User: What surface does this minibinder cover on its target, a DUF1893 domain-containing protein from Proteinivoraceae?

Target: MEDLQLAKDELKKGEYSLILVKDGEIVGTSREKGVKGILEFYLNKRELLEGAAVADKLMGRAVAMICREGKVKGVYTPLLSEGGETILKGRNIPYQADRIVKWIKNRDNTDLCPIEKLTLGVDEPHEGIKKILEFFQKLQ

Starting binder: NDDDDDDRELRMMRALIRLAAREFREQGMSPDELIELAYEFFYEFFGDEFDDDEDPEFIEYKFDAFIRMLLRVLRQ

Co-folded model of the target and the binder:
């Protein structure tokens, strides 16, 4: 809890996109956007994740899964997807989020979210989506 | 160095793809669930690389490449 509050407070200063705190000390930071910051620690400094309080500006399924695999002790994010929340709850990782949204979107104005296009079914699917559908057809 | 950055990005993307593939296998995902996972992973990884004026066709091309890598791993 106290480590998580420190991580949250440092994240909110705006300099970093990712803060790792252990035993009252900042042990890692990143200015990388998206999942790349925490992924760097996962690949190259994984010991810093274990038992850390993590504050990250955006937490979808990928960031949450890395937190799970890294065995972090708690997370804070201003923006958490429902998929990310499910991941954290599945391993009883304590979490605090300012907002929970159905899925992560760009902060820019995006008139057409790719997921919304698929759920509405009004536009031709992207080539990658067609490949996923073909993959499932061939499984059966 | 550009070559080092490309190697680093590829290693990160492969790690992310392996996480996605593991989740798919453990959850037994439907087509819709895999599509949602893939989009969310794609935007978590690439969303900050696109400028406001980025060509939508280029974004789609990169998404297609990401999906090809994911499906290749799933078929293994």
């Amino acid at each position: 809890m106290e480590d998580l509050q420190l991580a949250k407070d440092e994240l909110k200063k705006g300099e970093y996109s990712l803060i790792l705190v252990k035993d009252g000390e900042i042990v890692g930071t990143s200015r990388e956007k998206g999942v790349k910051g925490i992924l760097e620690f996962y690949l190259n400094k994984r010991e810093l994740l274990e038992g850390a309080a993590v504050a990250d500006k955006l937490m979808g399924r990928a960031v949450a899964m890395i937190c799970r695999e890294g065995k972090v002790k708690g997370v804070y994010t201003p923006l958490l997807s429902e998929g990310g929340e499910t991941i954290l709850k599945g391993r009883n990782i304590p979490y605090q989020a300012d907002r929970i949204v159905k899925w992560i979107k760009n902060r820019d104005n995006t008139d057409l979210c790719p997921i919304e296009k698929l759920t509405l079914g009004v536009d031709e699917p992207h080539e990658g989506i067609k490949k996923i559908l073909e993959f499932f057809q061939k499984l059966q | 160095n550009d070559d080092d950055d490309d190697d680093r990005e590829l290693r990160m993307m492969r790690a992310l793809i392996r996480l996605a593939a593991r989740e798919f296998r453990e959850q037994g995902m439907s087509p819709d669930e895999l599509i949602e996972l893939a989009y969310e992973f794609f935007y978590e990884f690439f969303g900050d690389e696109f400028d406001d004026d980025e060509d939508p066709e280029f974004i789609e091309y990169k998404f297609d490449a990401f999906i090809r890598m994911l499906l290749r791993v799933l078929r293994q």

Advisor: It covers hydrophobic patches around target V35, M65 and I132, the loop leading into R61, and charged residues nearby. All structures and outcomes here are computed predictions, with nothing measured in a lab.

User: Does binder mutation I35→K/E40→W weaken or strengthen the grip?

Advisor: It greatly weakens the predicted grip. Originally, binder I35 lies against target I129 and I132, while binder E40 pairs with target R61 and hydrogen-bonds to S81. The variant has no reliable placement; burying a charge and losing a salt bridge could both contribute.

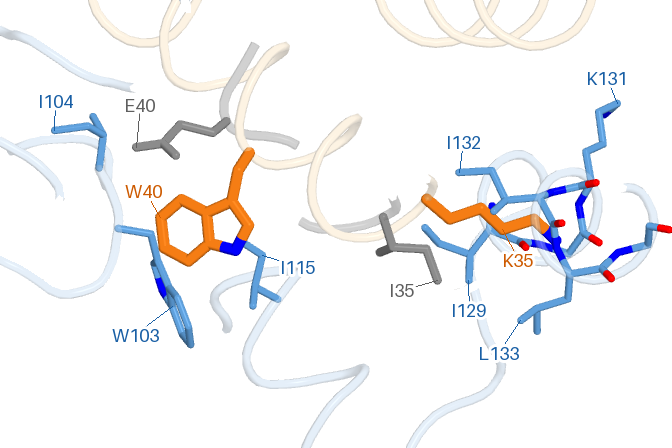
I35→K/E40→W overlaid on the earlier pose near target W103, I129 and I132, with old side chains gray, new ones orange and target residues blue. The close-ups each come from a single predicted structure, whose polar contacts are dashed; the text follows the consensus of the predictions, so the two can differ.

User: Predict the consequence of E40→R/F45→L for target engagement.

Advisor: Much weaker engagement is predicted, with no trustworthy pose. Arginine may repel target R61, and leucine offers less surface where binder F45 meets target V35 and K36.

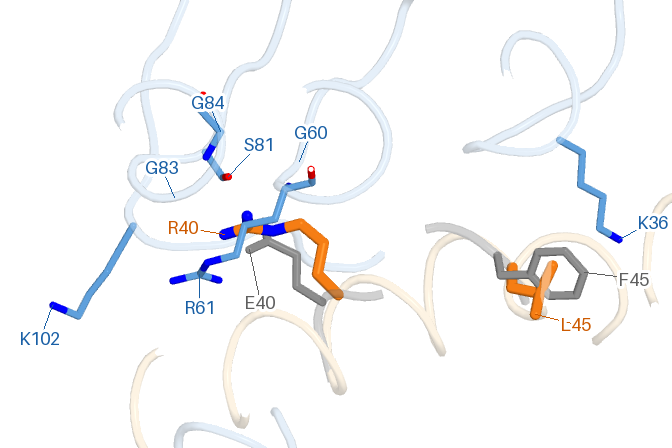
E40→R/F45→L overlaid on the earlier pose near target K36, R61 and S81.

User: Is E36→I/R68→W a gain or a loss for binding?

Advisor: A predicted gain, making this the best design so far. Binder position 36 trades a salt bridge with target R61 for contact with W103, P114 and I115, a nonpolar patch that plausibly suits isoleucine. Binder position 68 leaves target K131 without finding a lasting partner, and binder E40 loses its bond to target S81. Both mutations carry forward, their contributions unseparated.

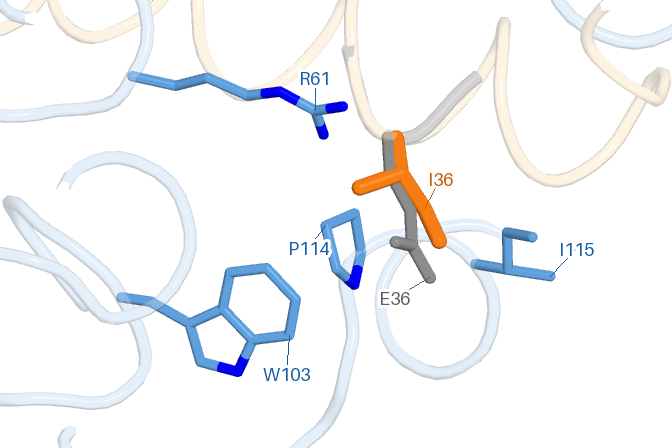
E36→I beside target R61, W103, P114 and I115.

User: Does Y39→F/I67→L bind more tightly than the best design so far?

Advisor: No, less tightly in the prediction. Binder position 39 sheds its hydroxyl, keeps target P114 and adds L118, while position 67 still meets target G128 and I132. Binder I36 loses target P114 and I115, suggesting disturbed packing nearby.

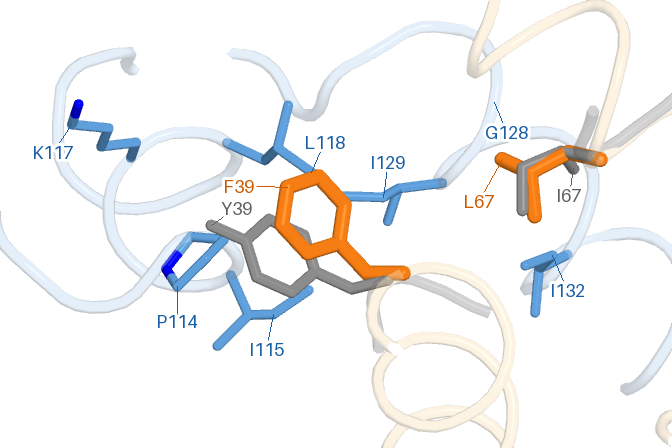
Y39→F/I67→L near target P114, L118, G128 and I132.

User: What does E23→Q/E40→Y do to the grip?

Advisor: The modelled grip weakens sharply, leaving no dependable pose. The replaced glutamates pair with target R68 and R61 respectively, so removing both charges probably suits this basic patch poorly.

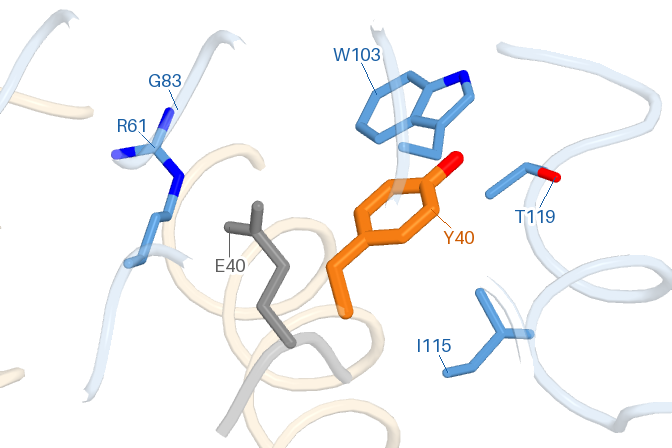
E40→Y near target R61, W103 and I115.

User: What engagement do you expect from P31→V/D32→Q?

Advisor: Essentially no change is expected. Valine takes over proline's contact with target F136, and glutamine takes over aspartate's with target I115, suggesting tolerant positions. Neither is kept.

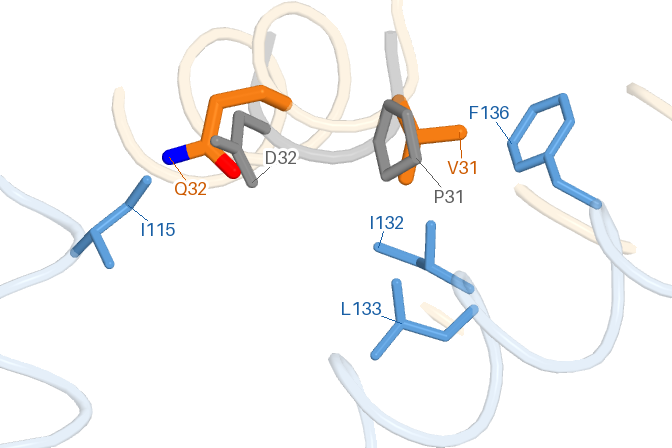
P31→V/D32→Q beside target I115 and F136.

User: Does binding gain or lose with M12→L/G47→Y?

Advisor: It gains in the prediction, giving a new best design so far. Leucine preserves methionine's contacts with target K36, L39 and E40. In the binder's loop, glycine has no consistent partner, whereas tyrosine reaches target G34, L58, I104, K105 and N106. Its ring may fill unused space, though the pair shares the credit. Binder E23 also gains a salt bridge to target R61, and binder Y39 a hydrogen bond to target H126.

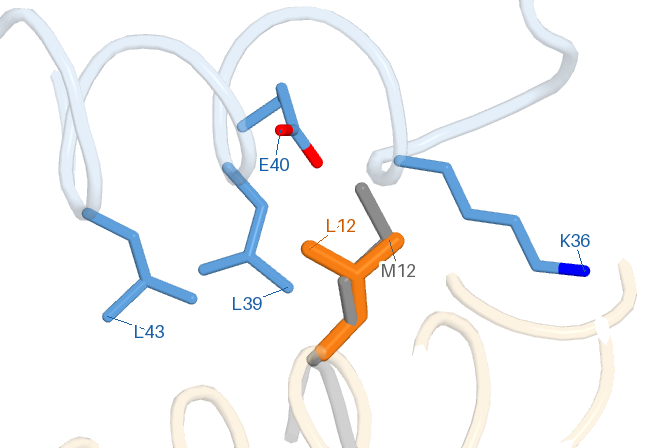
M12→L beside target K36, L39 and E40.

User: Is binding tighter with F45→L/R75→S?

Advisor: No, it is predicted to be looser. Leucine retains phenylalanine's neighbors, target V35 and K36, but serine only grazes target F135, where arginine rests. Either smaller side chain may bury less surface.

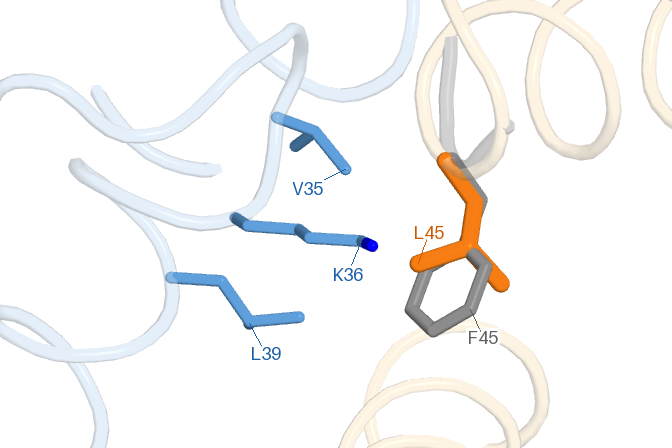
F45→L beside target V35, K36 and L39.

User: Does E60→W/L71→W strengthen or weaken the grip?

Advisor: It weakens the computed grip. Binder position 60 adds target L118 to its H126 contact, while position 71 keeps target K131 and I132 but loses F135. Binder F24 also loses F135, so the bulky rings may disrupt the fit along this target helix.

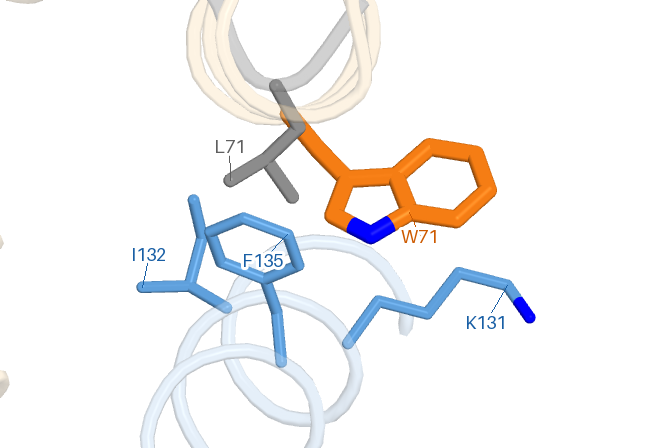
L71→W beside target K131, I132 and F135.

User: How should L12→F/I67→T affect engagement?

Advisor: Weaker engagement is expected. Phenylalanine keeps leucine's partners and adds target L43, while threonine stays against target G128 and I132. Crowding or misplaced polarity is possible, but these contacts do not settle the cause.

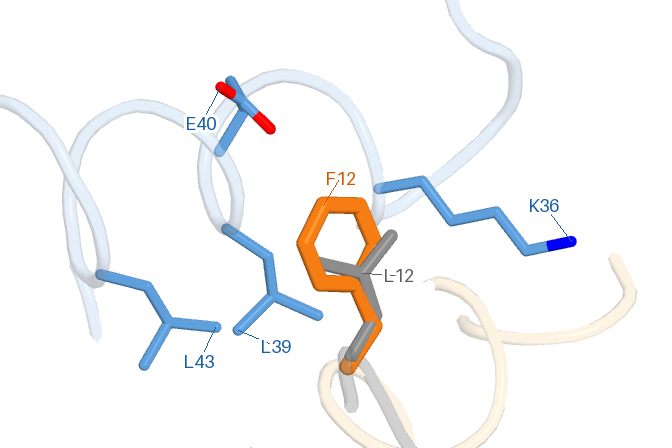
L12→F near target K36, L39, E40 and L43.

User: Would you call E23→S/L71→D a gain or a loss?

Advisor: A large predicted loss. Serine gives up glutamate's salt bridges to target R61 and R68, and aspartate abandons leucine's seat on target K131, I132 and F135. The binder shifts, and its F24 leaves target F135 and F136. Both replacements seem too short, and aspartate too polar, for these roles.

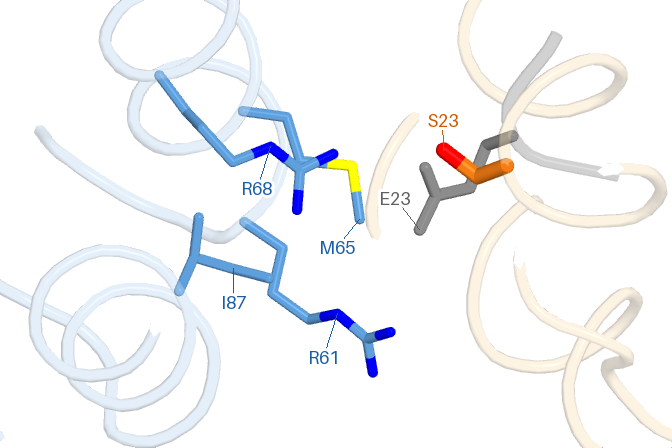
E23→S near target R61, M65 and R68.

User: Does F45→Y/I67→V hold more tightly than the best design so far?

Advisor: No, about as tightly in the prediction, and it is not kept. Tyrosine still meets target V35 and K36, and valine target G128 and I132. Retaining an aromatic ring and a branched hydrophobe apparently suffices.

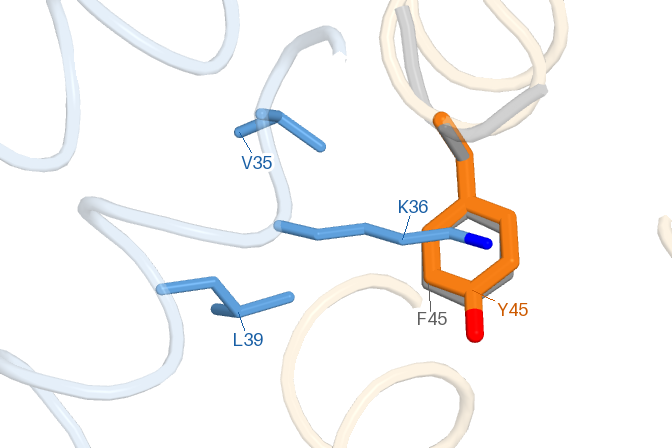
F45→Y beside target V35, K36 and L39.

User: Is the grip weaker or stronger with R8→Y/E44→F?

Advisor: Far weaker, as modelled. Binder position 8 exchanges salt bridges with target E32 and E40 for contact with that E40 and a hydrogen bond to target N44. Binder E44 hydrogen-bonds to the target backbone at G60, R61, A62 and V63. Phenylalanine keeps the main-chain bond to target V35 and reaches I104, but its ring cannot replace the carboxylate's bonds.

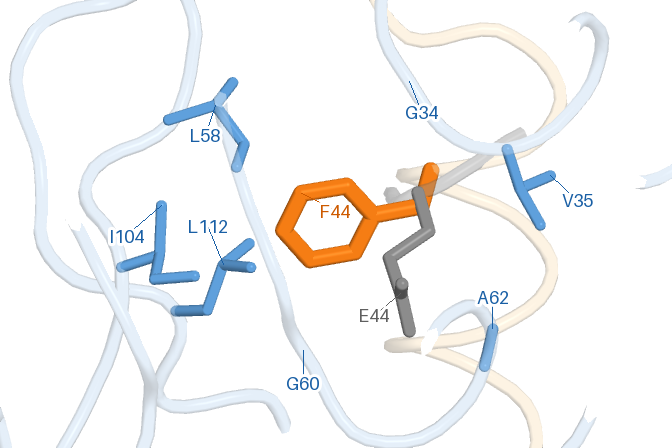
E44→F near target V35, G60, A62 and I104.

User: Predict engagement for R11→M/R75→S.

Advisor: The prediction is essentially unchanged, so neither is kept. Methionine settles against target L43, which binder R11 only brushes, while serine largely gives up target F135. This hints, without proof, that F45→L drives the loss in F45→L/R75→S.

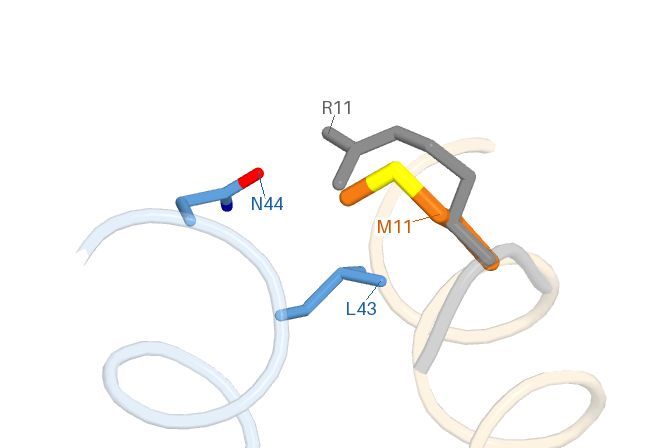
R11→M beside target L43 and N44.

User: Is E23→Q/E44→Q a loss or a gain?

Advisor: A computed loss. Binder Q23 touches target R61 without glutamate's salt bridges. Binder Q44 keeps the main-chain bond to target V35, but along target G60 to V63 it bonds only to A62. Since the shapes hardly change, the carboxylates probably matter at one or both sites.

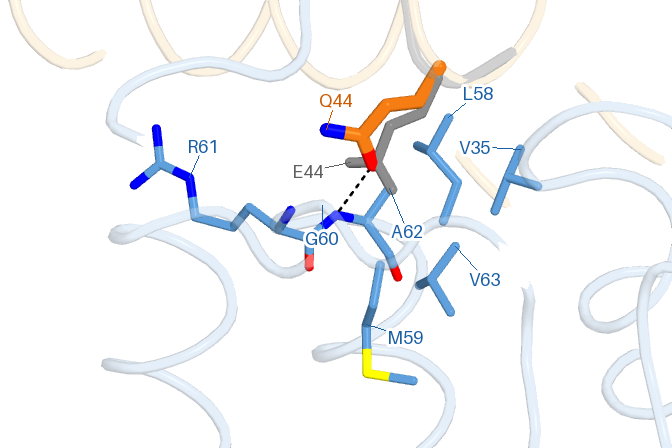
E44→Q beside target V35 and G60 through V63.

User: Does D32→L/I35→F tighten binding?

Advisor: No, predicted binding is about level, and neither is kept. Leucine reaches target L118 where aspartate has no stable partner. Phenylalanine extends isoleucine's contact with target I132 to neighbors including L118, H126 and I129. Losses elsewhere, including binder I36 against target I115, may offset this.

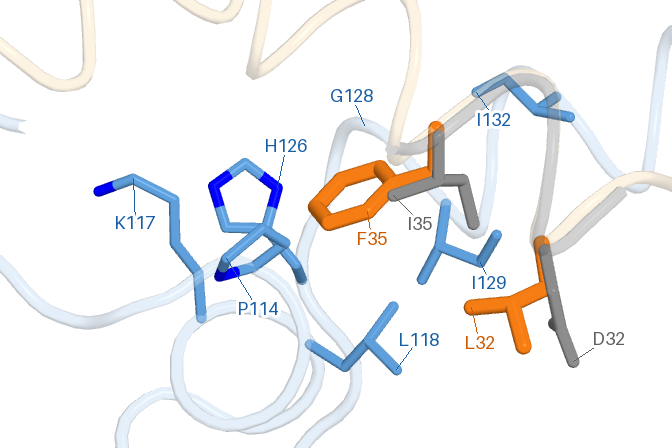
D32→L/I35→F near target L118, H126, I129 and I132.

User: How does the grip respond to E44→K/F45→Y?

Advisor: It is predicted to weaken drastically, with no credible pose. Tyrosine is tolerated in F45→Y/I67→V, so suspicion falls on lysine, which cannot accept the target backbone's hydrogen bonds as glutamate does.

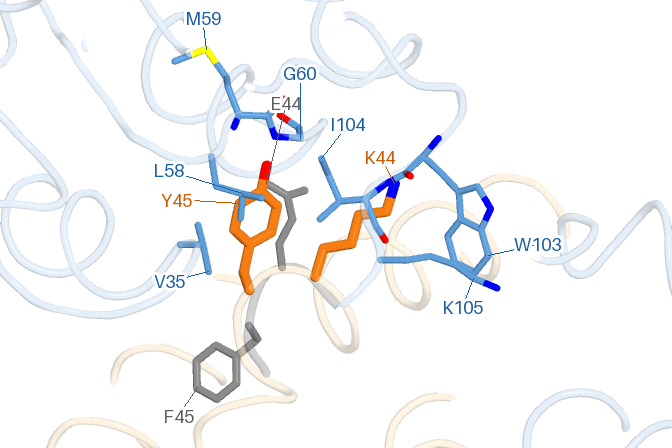
E44→K/F45→Y overlaid on the earlier pose near target V35, L58 and G60.

User: What follows for engagement from E23→M/L37→Q?

Advisor: Much weaker engagement is expected. Methionine meets target M65 and I87 but forfeits the salt bridges to R61 and R68. Glutamine stays against target R61, as leucine does. Binder F24 loses target F135 and F136, suggesting the disruption spreads.

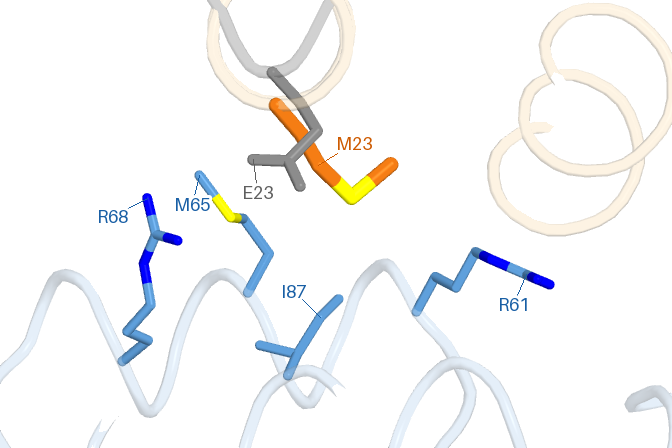
E23→M near target R61, M65, R68 and I87.

User: Does R8→H/L19→I bring a gain or a loss?

Advisor: Neither, a predicted wash. Histidine loses arginine's salt bridges to target E32 and E40, while isoleucine keeps target M65 and I66 and adds Y42. Those bridges may be dispensable, or the added contact may compensate.

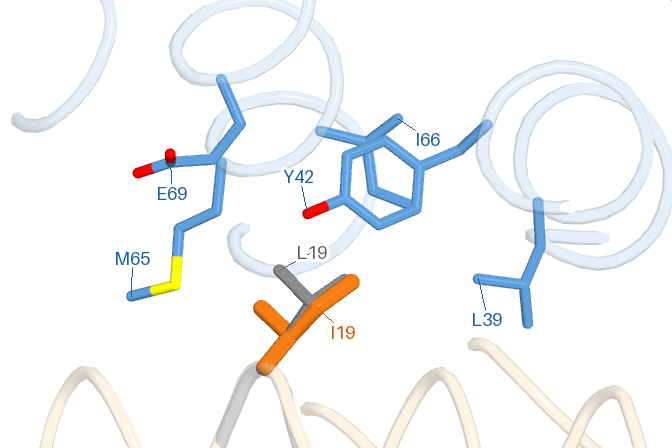
L19→I beside target Y42, M65 and I66.

User: Which design is best overall, and what does this target want?

Advisor: The best predicted design carries M12→L/E36→I/G47→Y/R68→W: NDDDDDDRELRLMRALIRLAAREFREQGMSPDELIILAYEFFYEFFYDEFDDDEDPEFIEYKFDAFIWMLLRVLRQ

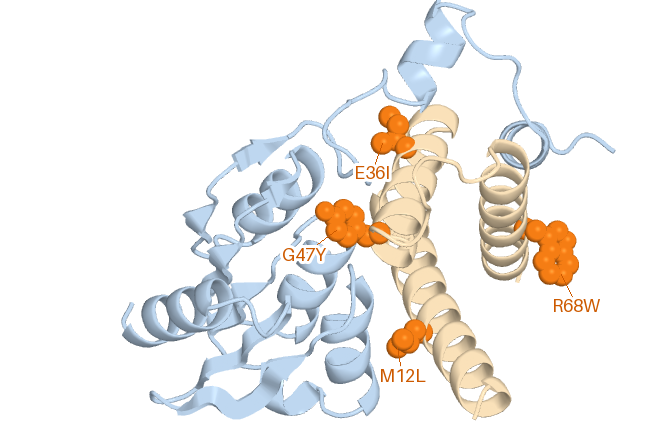
The final complex, with the target pale blue, the binder pale orange and the side chains of M12→L/E36→I/G47→Y/R68→W as orange spheres.

The predictions favor glutamates at binder position 44, for the target backbone from G60 to V63, and at positions 23 and 40, for the basic patch of target R61 and R68. Around these, they favor binder isoleucine 36 against target I115, tyrosine 47 among the target's loops, an aromatic at 45 and leucine at 12. Along target I132 to F136, they favor hydrophobic binder residues: F24, isoleucine or phenylalanine at 35, isoleucine or valine at 67, and L71.

Because mutations come in pairs, each preference is an inference. The predictions argue against neutralizing or reversing those glutamates, putting charge at binder positions 35 or 71, and adding large rings at 12 or 71, where leucine already fits.